Nanobody variants against a RadC-like JAB domain protein

The target was a RadC-like JAB domain-containing protein from Agrococcus.

Target sequence: MDDTPALPGSLGEVAALVQHGIVRRLWIFLMDDVGVLQPQLQQIDGTPVTPDAYAVLALRRILALVAEPGTSIVVVLERSGSAAPTPDDWAWRDAAVRAAREQALPLDGVLLAHRDGVGPLEPEAPRTLAA

Starting nanobody, numbered sequentially along the chain: QVQLVETGGGLVQPGGSLRLSCTASGFMFSGSHMNWVRQAPGKGLEWLSLIVRGDLYTSYADSVKGRFTISRDNAKNTLYLQMNSLQPDDTAVYFCARSPSHYDNDPLEDIDHWGQGTQVTVSS

Here is the predicted structure of the unmutated complex.
Amino acid sequence: MDDTPALPGSLGEVAALVQHGIVRRLWIFLMDDVGVLQPQLQQIDGTPVTPDAYAVLALRRILALVAEPGTSIVVVLERSGSAAPTPDDWAWRDAAVRAAREQALPLDGVLLAHRDGVGPLEPEAPRTLAA
Amino acid sequence: QVQLVETGGGLVQPGGSLRLSCTASGFMFSGSHMNWVRQAPGKGLEWLSLIVRGDLYTSYADSVKGRFTISRDNAKNTLYLQMNSLQPDDTAVYFCARSPSHYDNDPLEDIDHWGQGTQVTVSS
């Protein structure tokens, strides 16, 4: 079996804590004001494939509870399946971004935990010329 | 007051390499996400790369992926861009830029402070 490359920094710490693609779940990790992972975390188990109004409200309520000065978050979408993001994964990223912005809660990133590991759930870089 | 000062630009031949530096002051550098952006002559801004605080991840525009590497040294308050395999269409002013959060799909919308830029010219 090929060795999986070690994940650096906070990504490596987060990847060590989440399960890879067994259940649908959101993880919310708290980070300090320099991006160091804190021991507190929150979970939303059984998230729907598509972010519905009830799931988004639950997310907003959790973010309101954890919002405080000097805190930021990393959101991890855990689901079964491959590393390739789906339209529903992007919809979950958009919901997480909106919820964090509503609370003025800094968001360090959204990650996808899938069958093969954990990595960023980030759009491809915007293009000035191709766009 | 926030200051970002880019250095390391210059004239280089096609296929060459340059390393840009950006020295930051007036804010907690280690607590910020940092970006590189460029503007080619007569063109709009092109976002190139992001490094998220806490070493969570880095990301790159497709145009530079595999050739450019973003890094930071928090002890020196310095952001770097290693540029390899430079081509004439990499000619631009390169800006160091800070973002306090990573909300938007367009990273340019997250930027709140800009450096003055450093010129990179790739010409034989």

All structures and all shifts in binding described here were predicted by computation, and none was checked experimentally.

The V52I/S101A mutant had far lower predicted affinity than the starting design. In the starting binder, V52 in CDR2 lay against target D108, while S101 in CDR3 touched target P106 and hydrogen-bonded to the backbone of target L107. The mutant could not be placed reliably on the target. Isoleucine may have crowded the site, and alanine has no hydroxyl to offer, but the two effects could not be separated. Neither change was kept.

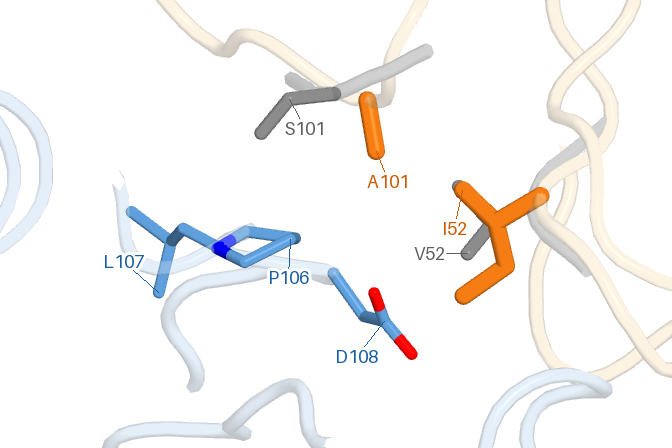
V52I/S101A laid onto the starting pose near target P106, L107 and D108, with old side chains gray, new ones orange and target residues blue. These views use one predicted model apiece and draw its polar contacts as dashes; some don't hold up in repeat predictions, and the text doesn't count them.

R53L, in CDR2, also lowered predicted affinity sharply. The arginine had formed a salt bridge with target D108, hydrogen-bonded to target S72 and rested against target V34 and G35. Leucine can supply neither polar interaction, which probably explains why no dependable binding mode emerged. The starting nanobody remained the best design so far.

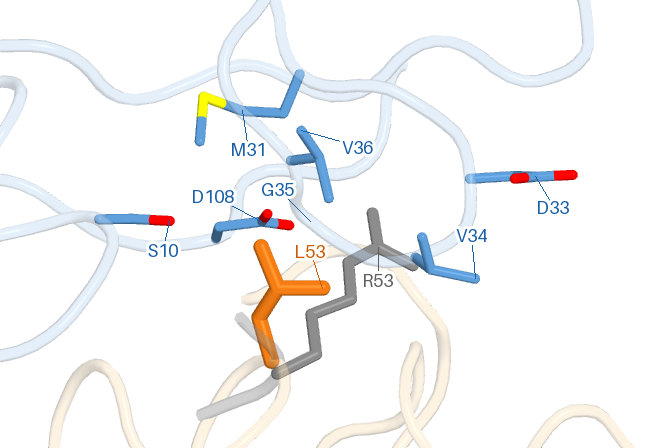
R53L laid onto the starting pose, with target residues including V34, G35 and D108.

With D106N/E109L in CDR3, predicted affinity was higher. Binder D106 had touched target P126, whereas N106 lay against target R127 and hydrogen-bonded to the backbone of T128. Binder E109 had lacked a steady partner, and L109 met target L129. The binder's framework also gained backbone hydrogen bonds, from L45 to target L129 and from W47 to target R127, while W47 left target A125 and binder P107 left target P126. Removing two negative charges and adding a hydrophobic side chain may have helped the target's C-terminal tail settle along the framework. Both changes were carried forward.

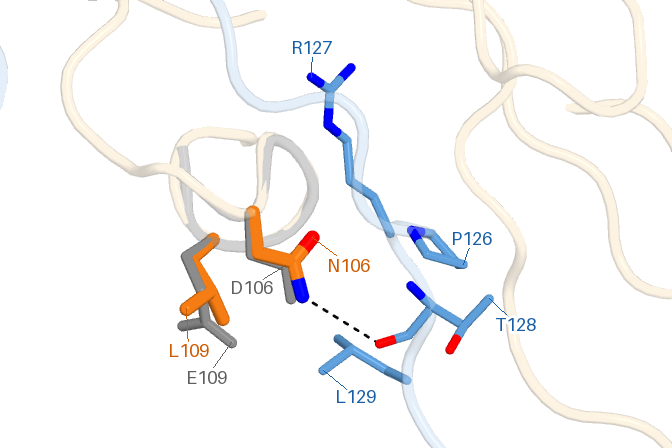
D106N/E109L beside target P126, R127, T128 and L129.

On this new background, R53F gave far lower predicted affinity. Here the binder's arginine had hydrogen-bonded to the backbone of target D32 and D33, in addition to its bonds with target S72 and D108. Phenylalanine yielded no trustworthy model of the complex. Its ring offers bulk without charge or hydrogen-bond donors, so filling space was apparently not enough in this polar, acidic site.

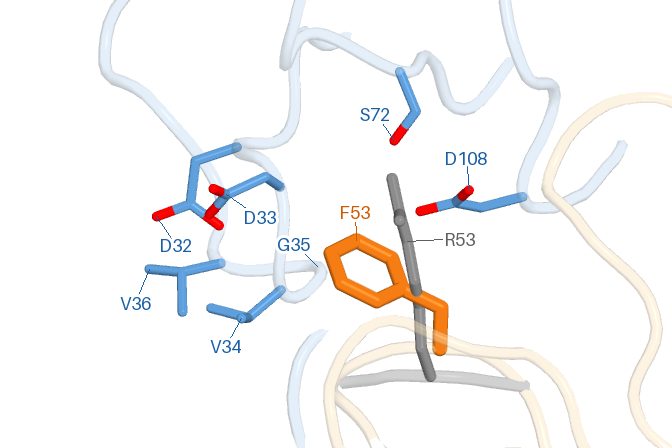
R53F laid onto the earlier design's pose, with target residues including D32, D33, S72 and D108.

Predicted affinity for V52S/Y103L/L109G fell far below that of the best design so far. Binder V52 had contacted target D108, and binder L109 had contacted target L129. Y103, in CDR3, had lain against target V97, A100, R101 and L107 and hydrogen-bonded to the backbone of target L105. The mutant had no reliable placement. All three side chains became smaller, so lost packing was a plausible cause, though this mutant alone could not show which loss mattered.

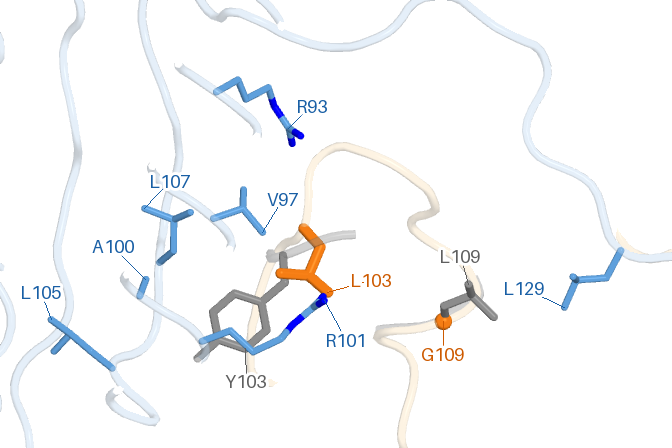
Y103L and L109G laid onto the earlier design's pose, with target residues including V97, A100, R101 and L129.

The single change S101Y led to lower predicted affinity. Tyrosine still touched target P106, but the serine's hydrogen bond to the backbone of target L107 disappeared, as did the contact between binder R53 and target G35. A large ring probably fitted poorly against this target loop and shifted the binder a little. Serine was retained.

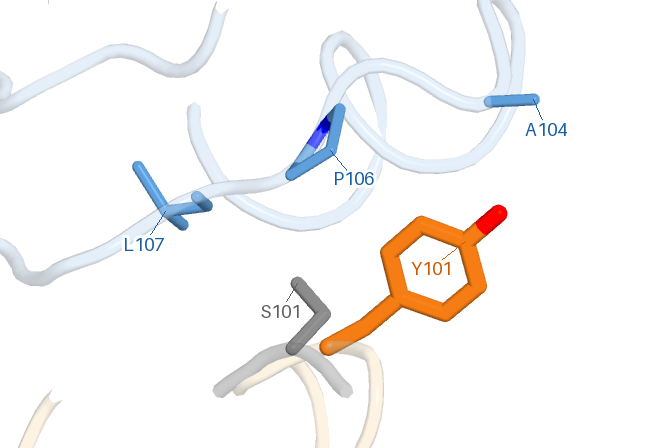
S101Y next to target A104, P106 and L107.

When Y103L was made alone, predicted affinity was far lower, and the binder could not be positioned with confidence. This change was therefore damaging even without V52S and L109G. Leucine is shorter than tyrosine and has no hydroxyl, so it presumably could not both cover the target helix at V97, A100 and R101 and bond to the backbone of target L105.

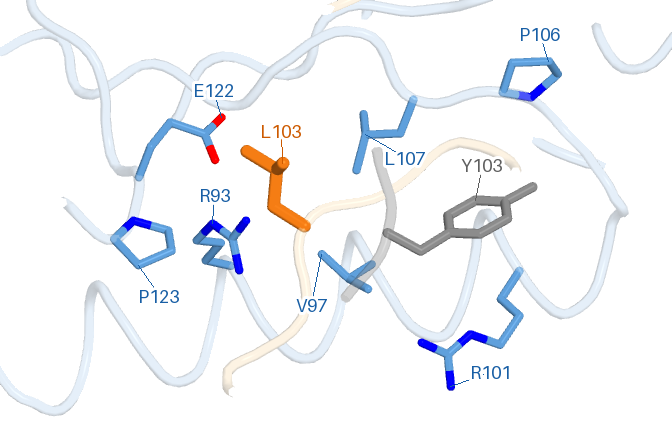
Y103L among target residues including V97, R101, P106 and L107.

H102L, in CDR3, raised predicted affinity. The histidine had hydrogen-bonded to target E122, and its backbone had paired with that of target L107. Leucine kept the backbone bond, gave up the bond to E122 and leaned on target D108. Elsewhere, binder D104 lost its salt bridge with target R101, and binder N106 lost contact with target R127. Leucine may have fitted more snugly, but with these losses the contacts did not clearly explain the gain. H102L joined D106N/E109L in the best design so far.

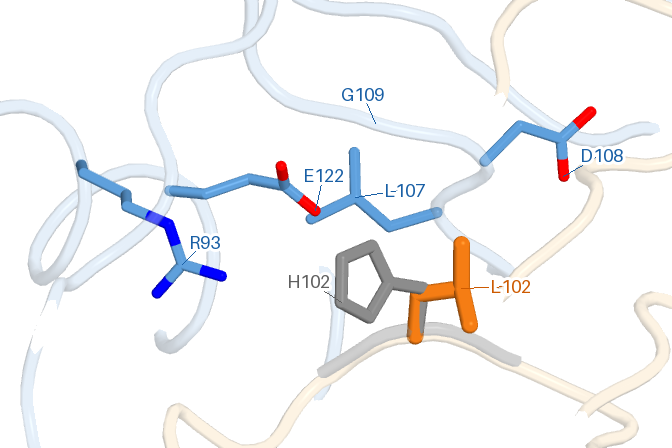
H102L with target R93, L107, D108, G109 and E122.

Far lower predicted affinity followed from S30V/S59N/Y103D. In the binder, S30 in CDR1 had only grazed target V34, S59 in CDR2 had hydrogen-bonded to target E122, and Y103 had covered the target helix. No convincing complex was obtained. Given the Y103L result, a short, charged aspartate facing target V97 and A100 was the likeliest cause, although the other changes may have contributed.

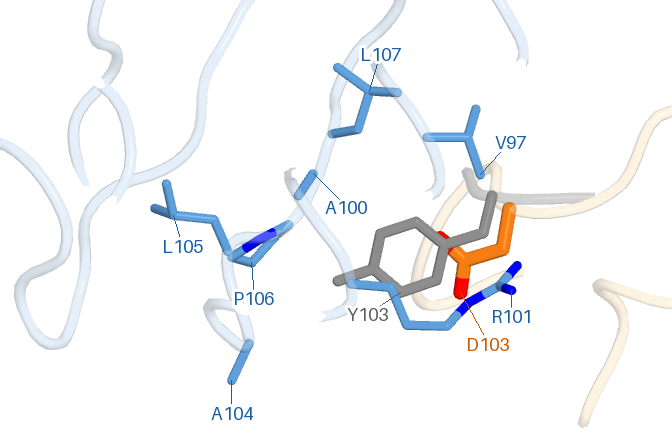
Y103D facing target residues including V97, A100, R101 and L105.

Y103M likewise left predicted affinity far lower, with no well-defined binding mode. Methionine is long and hydrophobic, but it lacks the flat ring that had met the target helix and the hydroxyl suited to bonding with the backbone of target L105. Together with the leucine result, this suggested that hydrophobicity alone did not satisfy the position.

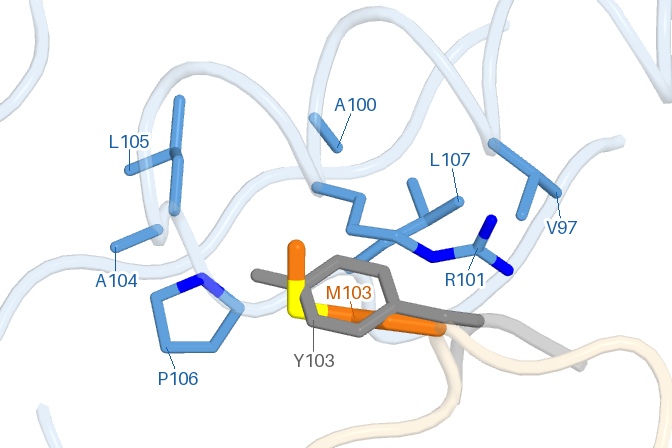
Y103M near target residues including V97, A100, R101, L105 and L107.

For V52I/R53H, predicted affinity was again far lower than for the best design so far. Both original binder residues had contacted target D108, with R53 supplying the salt bridge, and the mutant's position on the target was uncertain. Histidine is shorter than arginine and mostly uncharged at neutral pH, so the result agreed with the other R53 replacements. The share due to V52I was unknown, since it was not tested alone.

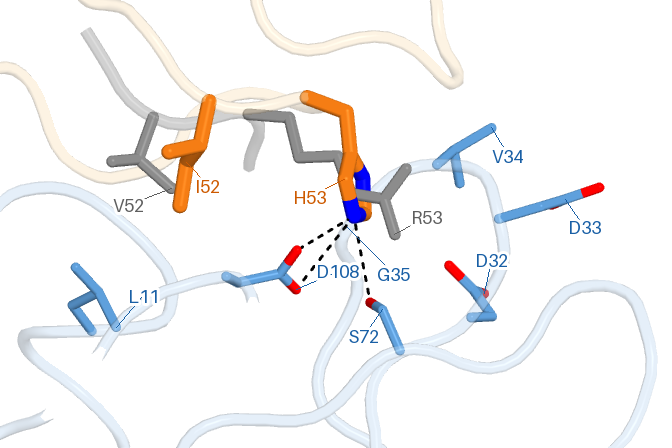
V52I/R53H with target residues including D33, V34, S72 and D108.

The S30M/G54P/S101R mutant showed much lower predicted affinity. Binder M30 still only brushed target V34, and binder R101 touched target P106 as the serine had. In CDR2, G54 had sat lightly against target P8 to S10, V34 and G35, whereas proline pressed on G35. Nearby, binder L56 lost target V74 and D108, and binder S59 lost its bond to target E122. New contacts did not compensate: binder Y103 made a backbone hydrogen bond with target R101, and binder K65 formed a salt bridge with target E124, which also came near the like-charged binder D62. Rigid proline may have distorted CDR2, but its effect was not isolated.

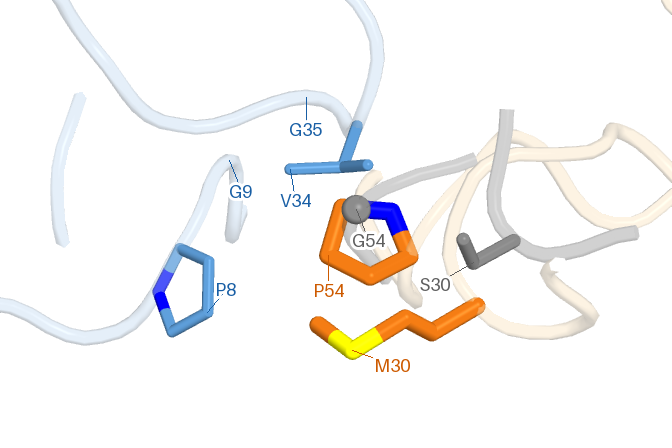
G54P and S30M beside target P8, G9, V34 and G35.

T58I, in CDR2, left predicted affinity essentially unchanged. Neither threonine nor isoleucine made a lasting contact with the target, which probably explains the indifference. The change was not carried forward.

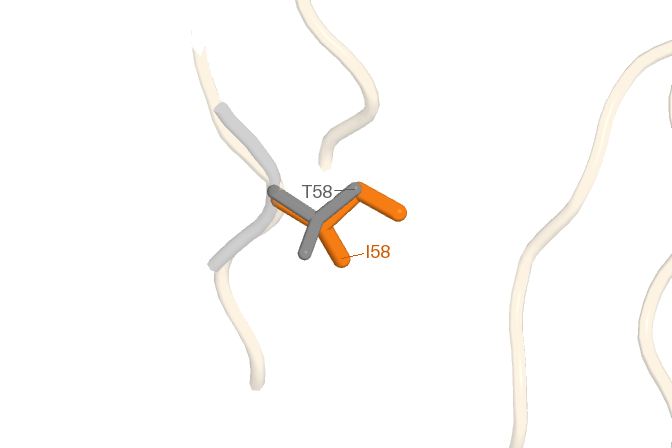
T58I, with no target residue close enough to be drawn.

N105Y/N106F, in CDR3, made predicted affinity far lower. Binder Y105 still touched target P123 but lost the asparagine's hydrogen bond to target R93. Binder F106 lay against target R127 and L129 instead of bonding to the backbone of T128. The framework also lost its hold on the tail, including the backbone bonds from binder L45 and W47 and the contact of binder E46 with target T128. The pair of rings seemed to have displaced the tail, exchanging well-aligned hydrogen bonds for less useful packing.

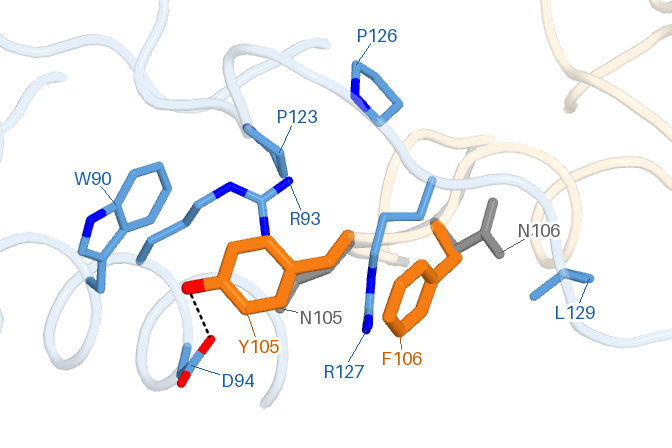
N105Y/N106F with target residues including R93, P123, R127 and L129.

Predicted affinity was higher with S30E/S101T/N105D, and all three changes were kept. Binder E30 made fuller contact with target V34, while T101 no longer touched the target steadily. Binder D105 stayed against target P123 and turned the hydrogen bond with target R93 into a salt bridge, despite the like charge of target D94 nearby. Binder G54 regained backbone hydrogen bonds to target S10 that the starting design had made. Against this, binder H33 lost a hydrogen bond to target D108, and target L107 lost both its backbone bond with binder L102 and its contact with binder Y103. The salt bridge was a plausible contributor, but no single change could be credited.

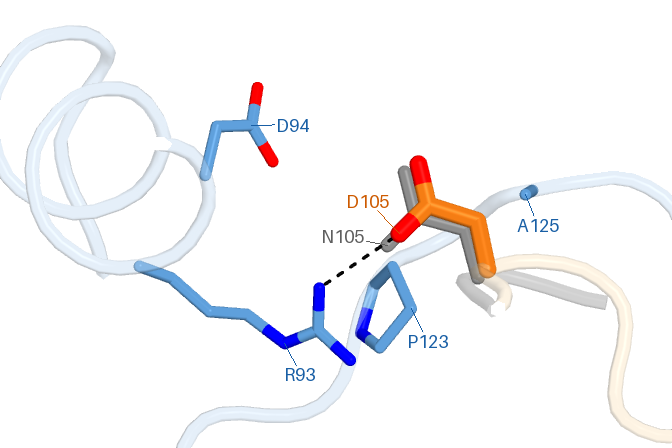
N105D with target R93, D94, P123 and A125.

The best design overall was S30E/S101T/H102L/N105D/D106N/E109L. Its predicted affinity was far higher than that of the start, and its interface was modelled with confidence.

Final sequence: QVQLVETGGGLVQPGGSLRLSCTASGFMFEGSHMNWVRQAPGKGLEWLSLIVRGDLYTSYADSVKGRFTISRDNAKNTLYLQMNSLQPDDTAVYFCARSPTLYDDNPLLDIDHWGQGTQVTVSS

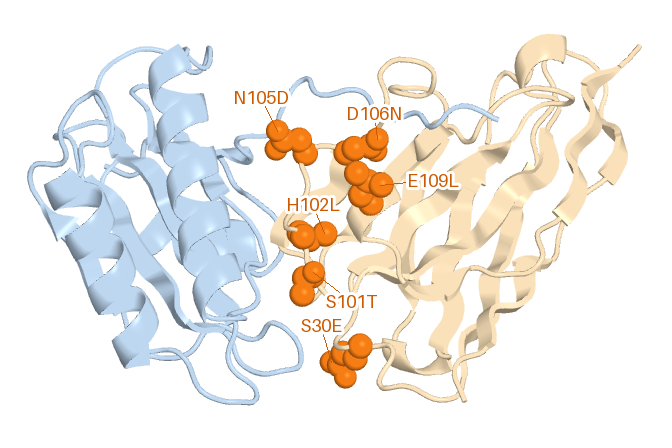
The whole final complex, with the target pale blue, the binder pale orange and side chains that differ from the start as orange spheres.

The predictions favored a binder with two anchors: arginine at 53, reaching target D108 and S72, and tyrosine at 103, covering target V97, A100 and R101 while bonding to the backbone of L105. Around them, binder V52 and L56 packed near target D108, G54 paired with target S10, and Y57 and S59 bonded to target E122, although none of these was tested alone. Leucine was preferred over histidine at binder position 102. Binder N106 and L109 were favored as a pair, with the target's tail lying along framework L45 and W47, though in the final model binder L108 rather than L109 packed against that tail. An aspartate at binder 105, facing target R93, was favored in combination with E30 and T101. The predictions argued against replacing binder R53 or Y103 and against a bulky residue at 101. Combined changes also cautioned against proline at 54 and against aromatic rings at both 105 and 106.